# Designing a minibinder against a DUF721 domain-containing protein

The target is a DUF721 domain-containing protein from a Solirubrobacterales bacterium.

Target sequence: MRDGRGRSPSPKRLGQALEDFRGEISPATPLAAVQTVWDEVVGERIAQVTDVVDEREGVVTVECVGAAWAQELEMMAPRIAARLRERLGSEGPAEIRFRTARD

Starting minibinder: HPLSADELGERLLRIARHLARTGRVSEEDLREIRRLIDEARPFAEAAGRRGRFKRRRLRRAFERLAEDRRRARDEGRVDARQIVHFFKVVAQ

Modelled complex:
């Protein structure tokens, strides 16, 4: 287990919570958290044809290069979401939705 | 003389590595990245739907980086995760 935190208790109760969320202890947003691990979870081939574009209230939206990919990945969405929750804990998505990217 | 697709890619990678090393994005960096993405358009069009999708992914990552820079304008500092994401999109 990596221990990157220092032992600096007092100053981090108020303003430092925002700094912790920005870079050293946890991702800045749920969207950023998913983006960080996406290629490891889905593999390089799928990563190259997808783009994680939005998160809203636990629903992550992923654009796909074409409709066939969007259909196939939608069938795998529960398994992909479970893998993301496994890696990200509370910042993992409740649901993933796939759509075809606009031309 | 115009850049080849390989030269565009290598310039983008060089910039992305510099950003990852420094954690900062200057206005000059943003202008150069924007120019390179614009110059990539004919190569993206020639590669069809996949090429256009890849360029769109890159432009979206760039716009997020630029937005971060704008919010932190006094120091040019950006979230390291946005830099890493931009670098990964460039490298793919």

All structures and effects described here come from a structural model, so they are plausible predictions that no measurement has confirmed.

## The binder's helices 3 and 4

The first candidate, A80P in the binder's helix 4, scores level with the starting design. Alanine has no steady partner on the target, while proline rests against target F21. That added contact brings no clear gain, and the replacement is not kept.

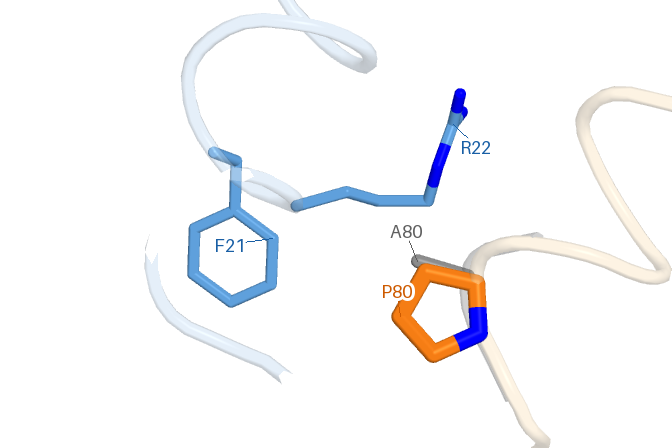
A80P near target F21 and R22, with the old side chain in gray, the new one in orange and the target's residues in blue. The close-ups each come from a single predicted structure, whose polar contacts are dashed; some don't hold up in repeat predictions, and the text doesn't count them.

R49K, in helix 3, is expected to leave affinity about unchanged. Arginine donates a hydrogen bond to the backbone of target V65 and forms a salt bridge with target D103. Lysine simply lies against V65, which suggests that those polar links are dispensable in this pose. R49 stays.

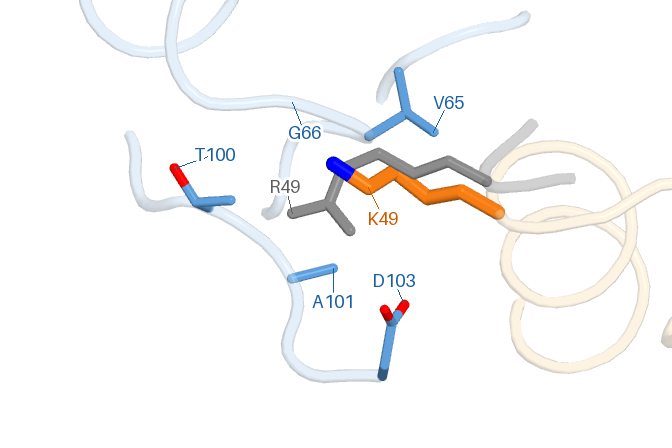
R49K with target V65, G66, T100, A101 and D103.

R77Q, in the loop before helix 4, also makes no real difference in silico. Neither side chain has a lasting target contact, and binder R81 loses its hydrogen bond to the backbone of target S26 at no evident cost. The starting design remains the best design so far.

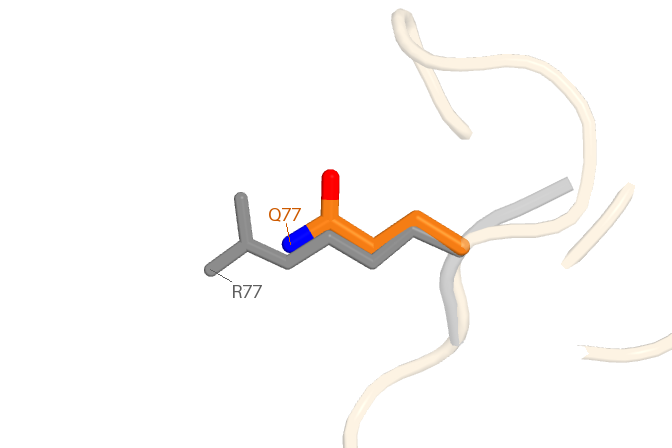
R77Q, with no target residue close enough to be drawn.

Together, R57G, R64K and R81K are expected to reduce affinity sharply. The original arginines all donate hydrogen bonds to the target's backbone: R57 to T50, R64 to V53 and R81 to S26. R57 also leans on target D51, and R81 on target R22, P27 and A28. Glycine removes a side chain, and lysine offers less hydrogen-bonding reach than arginine. The model cannot place this candidate reliably, and no single replacement can be blamed.

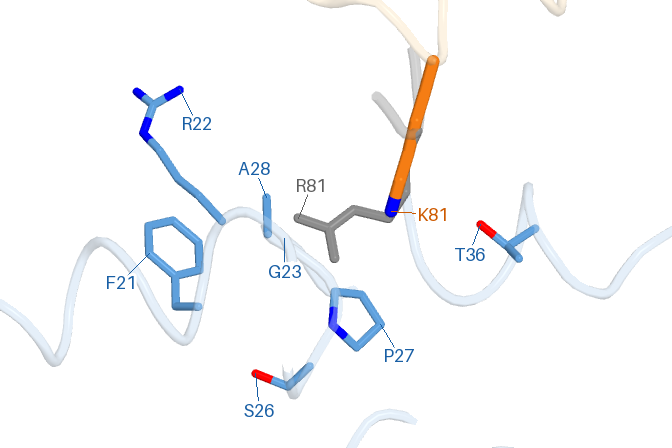
R81K laid onto the earlier pose, near target R22, S26, P27 and A28.

F53Y scores far below the starting design. The phenylalanine, in helix 3, nestles among target V49, T50, E63, C64, V65 and A101. Tyrosine adds only a hydroxyl, yet the binder's placement becomes uncertain. The site probably lacks room or a partner for that polar group.

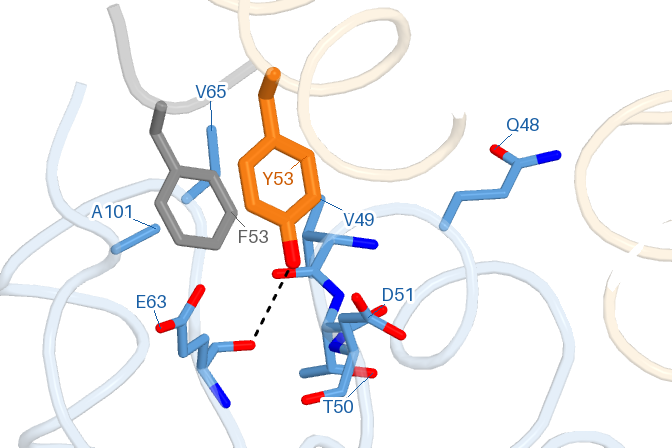
F53Y among target V49, T50, E63, V65 and A101.

## Helix 1, helix 3 and the binder's C-terminus

R17E, in helix 1, is expected to enhance affinity. Arginine has no stable target contact, whereas glutamate forms a salt bridge with target R13, so the charge reversal plausibly suits this positive spot. The pose also shifts: binder L13 meets target P9 and binder A80 meets target I25, although binder K54 approaches the like-charged target R2 and binder R81 loses its bond to target S26. This candidate becomes the best design so far.

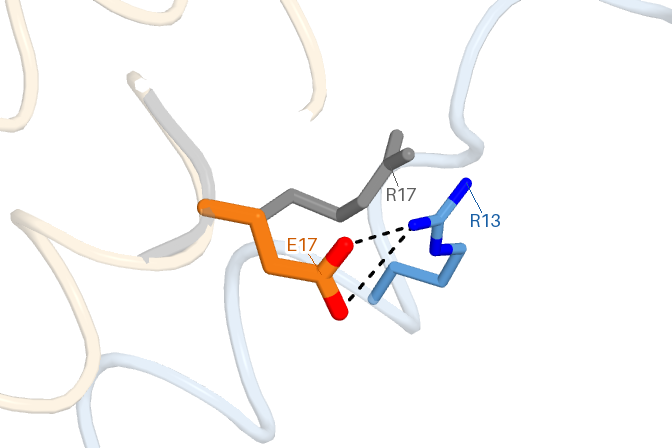
R17E beside target R13.

The combination of F53M, R57H and R60Y underperforms badly in silico. It exchanges the well-enclosed ring of F53 for a flexible chain and shortens the side chain that reaches the backbone of target T50. It also removes the charge with which binder R60 pairs with target D51 and E63. No dependable binding arrangement emerges, and the three effects cannot be separated.

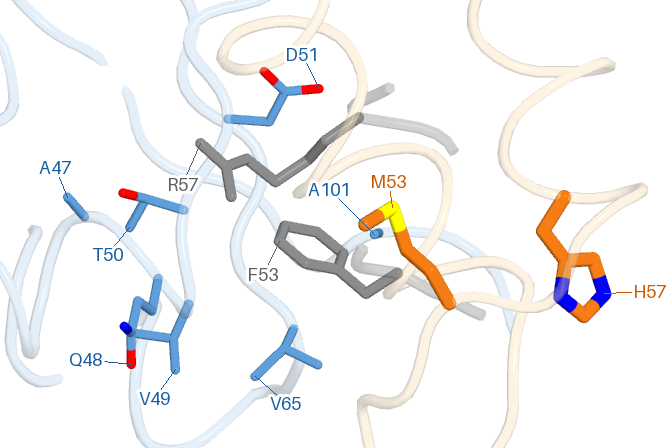
F53M and R57H laid onto the earlier pose, near target V49, T50, D51, V65 and A101.

A20L, R21F and Q92D, made together, score below the best design so far. In helix 1, the new leucine only grazes target L14, and the new phenylalanine loses the faint contacts that arginine had. At the C-terminus, aspartate gains a hydrogen bond to target Q48. Elsewhere, binder R81 picks up target P27 and T36 but loses a salt bridge with target E91. That loss may contribute, though the cause is not isolated.

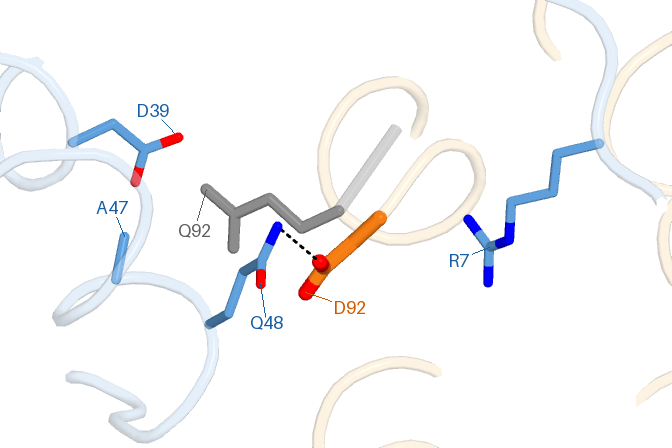
Q92D with target R7, D39, A47 and Q48.

## Position 54 and the face of helix 4

The candidate carrying K54L, V84I and H85W outperforms the best design so far in silico. Leucine, in helix 3, removes the positive charge near target R2 and brushes target Q48. In helix 4, valine touches target L18, while the larger isoleucine meets target R22 and T36. Tryptophan lies against target Q35, as histidine does, but offers a broader ring.

The pose shifts, so that binder R57 gains a hydrogen bond to the backbone of target A47, which binder Q92 now touches too. Binder E17 loses its salt bridge, and binder L13 and R49 lose their packing against target P9 and V65, respectively. Less repulsion and fuller packing could both explain the gain. All three replacements are carried forward, with the credit undivided.

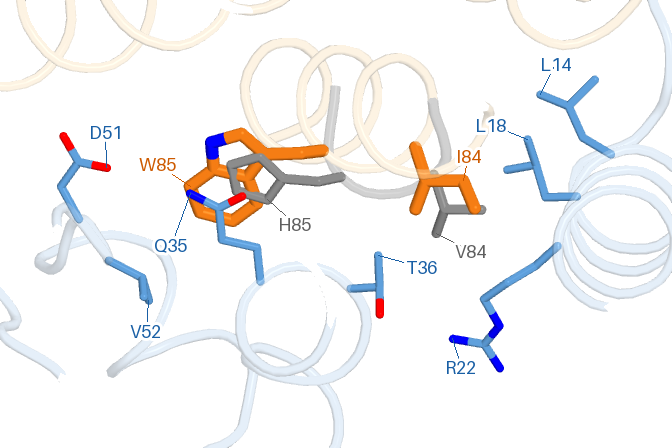
V84I and H85W near target L18, R22, Q35 and T36.

A80P, tried again on this new background, is expected to help. Alanine now touches target F21 and I25, while proline sits against target L18 and I25. Its nonpolar ring suits these aliphatic neighbors, and proline is often well tolerated at the start of a helix. The same replacement is neutral in the starting design, so its value seems to depend on the pose. It joins the best design so far.

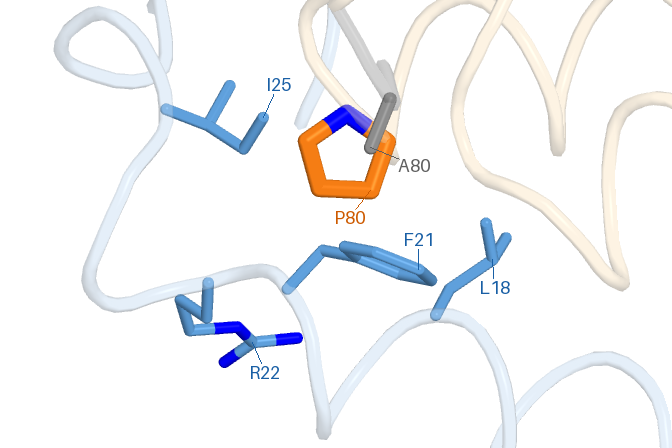
A80P with target L18, F21, R22 and I25.

## Helix 3 along the target's strand

R57Q is expected to hurt affinity severely. Arginine donates hydrogen bonds to the backbone of target A47 and T50, whereas the shorter, neutral glutamine keeps T50 and the contact with D51 but lets go of A47. As the pose shifts, binder R60 nears the like-charged target R99, and binder R49 loses its backbone bonds to target V65 and A101 and its packing against D103.

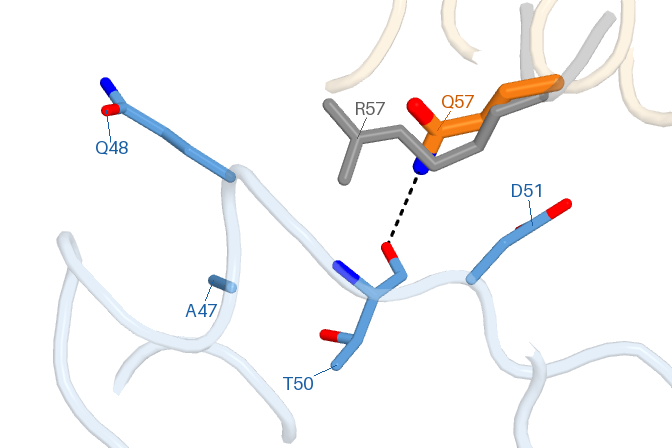
R57Q with target A47, Q48, T50 and D51.

R57H likewise scores far below the best design so far. Histidine forms a hydrogen bond with target D51 but loses both backbone bonds, and binder R49 again gives up its A101 bond and D103 packing. Small gains at binder E17 and Q92 do not compensate. Both replacements at 57 suggest that arginine's length and charged, hydrogen-bonding tip help seat the helix.

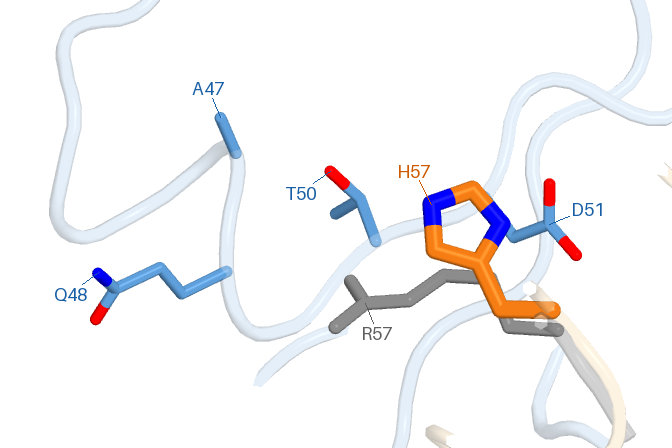
R57H with target A47, Q48, T50 and D51.

With F53V, predicted affinity drops steeply, and the model finds no convincing placement. Valine is nonpolar but probably too small to fill the site between target V49, C64, V65 and A101. Alongside the tyrosine result, this points to a need for both the right size and a nonpolar tip.

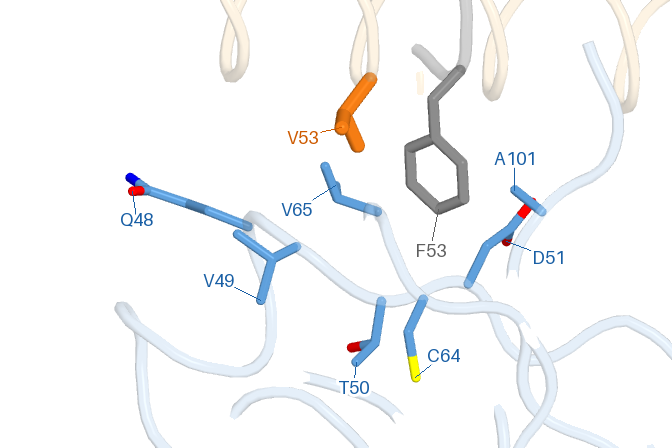
F53V among target V49, T50, C64, V65 and A101.

## The end of helix 4 and the interface rim

K88R, in helix 4, underperforms by a wide margin in silico. Arginine retains lysine's hydrogen bond to the backbone of target T36 and its salt bridges with target D39 and E40, so local contacts do not explain the result. The bulkier tip may displace the binder: the pose shifts, binder R49 loses its A101 bond and D103 packing, and binder R81 leaves target A32.

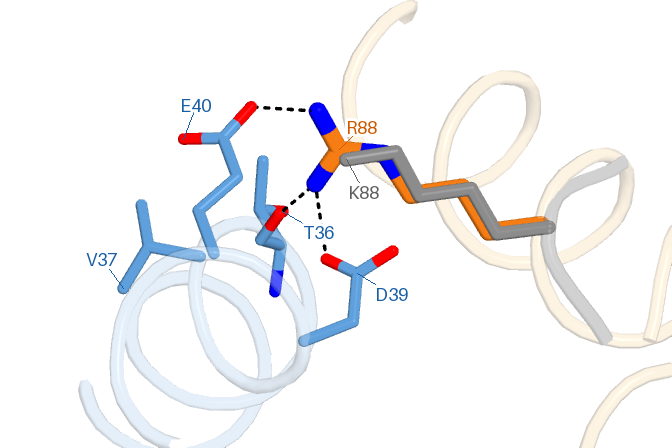
K88R with target T36, V37, D39 and E40.

A20V, in helix 1, scores about the same as the best design so far. Both side chains rest on target L14, which binder I84 now also reaches. The extra bulk brings no clear benefit, and alanine stays.

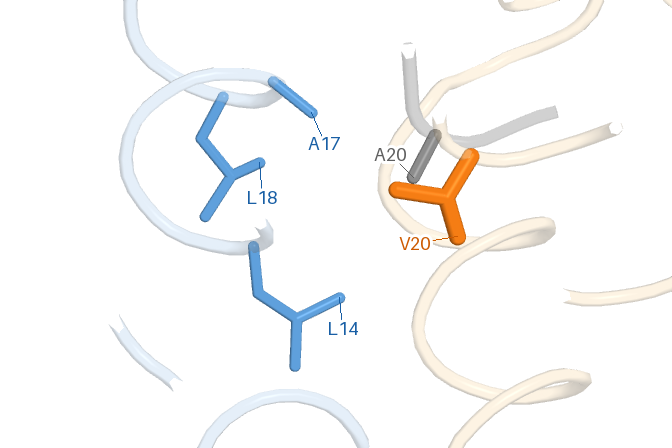
A20V with target L14, A17 and L18.

D79E, K88L and Q92A together are expected to reduce affinity greatly. Loop position 79 has only glancing contacts before and after, and alanine at 92 loses glutamine's contact with target A47. Leucine still touches target D39 but can form neither lysine's salt bridges nor its hydrogen bond. The pose shifts, and binder R49 no longer lies against target D103. The lost charge at 88 is a likely cause, though it is not tested alone.

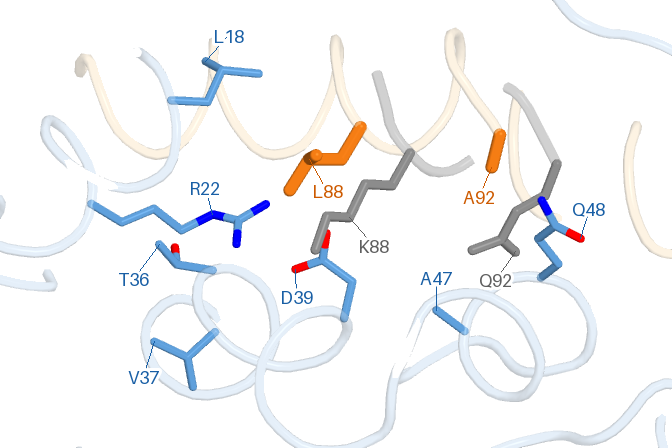
K88L and Q92A near target T36, D39, A47 and Q48.

R21L, R50Q and V78A as a group score below the best design so far. Leucine in helix 1 gains contact with target A17, glutamine in helix 3 skims target Q48, V49 and V65 just as arginine does, and alanine in the loop loses a faint touch on target I25. Binder E17 gains a hydrogen bond to target S8. These modest changes offer no clear reason for the decline.

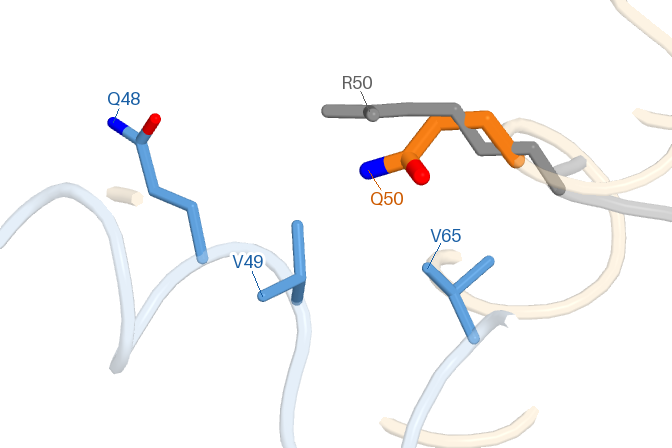
R50Q with target Q48, V49 and V65.

## The interface as a whole

The best design overall carries R17E, K54L, A80P, V84I and H85W. It scores far above the starting design, and its interface is predicted with confidence.

Final sequence: HPLSADELGERLLRIAEHLARTGRVSEEDLREIRRLIDEARPFAEAAGRRGRFLRRRLRRAFERLAEDRRRARDEGRVDPRQIIWFFKVVAQ

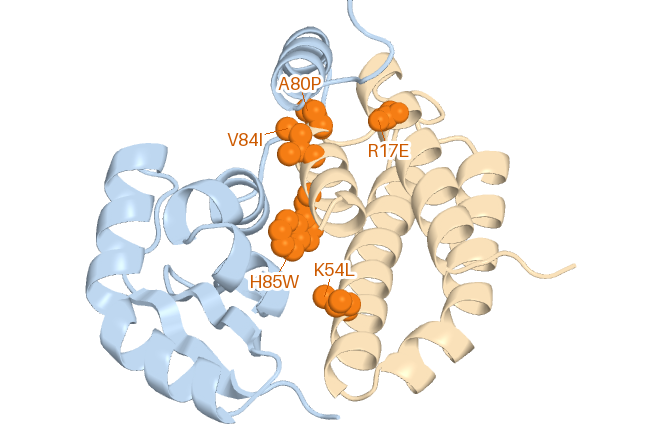
The final complex, with the target in pale blue, the binder in pale orange and the side chains that differ from the start as orange spheres.

On the binder's helix 3, the predictions favor phenylalanine at 53, enclosed by target V49, C64, V65 and A101, and arginine at 57, reaching the backbone of target A47 and T50. More arginines surround this core: R49 and R52 pair with target D103, R60 pairs with D51 and E63, and R56 and R64 bond to the backbone of R102 and V53. Of these, only R49 is tested alone, and it tolerates lysine in the starting design.

On helix 4, they favor nonpolar side chains against the target's helices: P80 on L18 and I25, I84 on L18 and T36, W85 on Q35, and F87 on L14. Positive charges flank them, with binder R77 at target E24, R81 at E91, and specifically lysine at 88 beside D39 and E40. Glutamate at 17 is preferred to arginine, although its salt bridge does not persist.

The predictions argue against tyrosine or valine at 53, shorter side chains at 57 and arginine at 88. More tentatively, they also disfavor removing the charge at 88 or placing positive charge near target R2 and R13.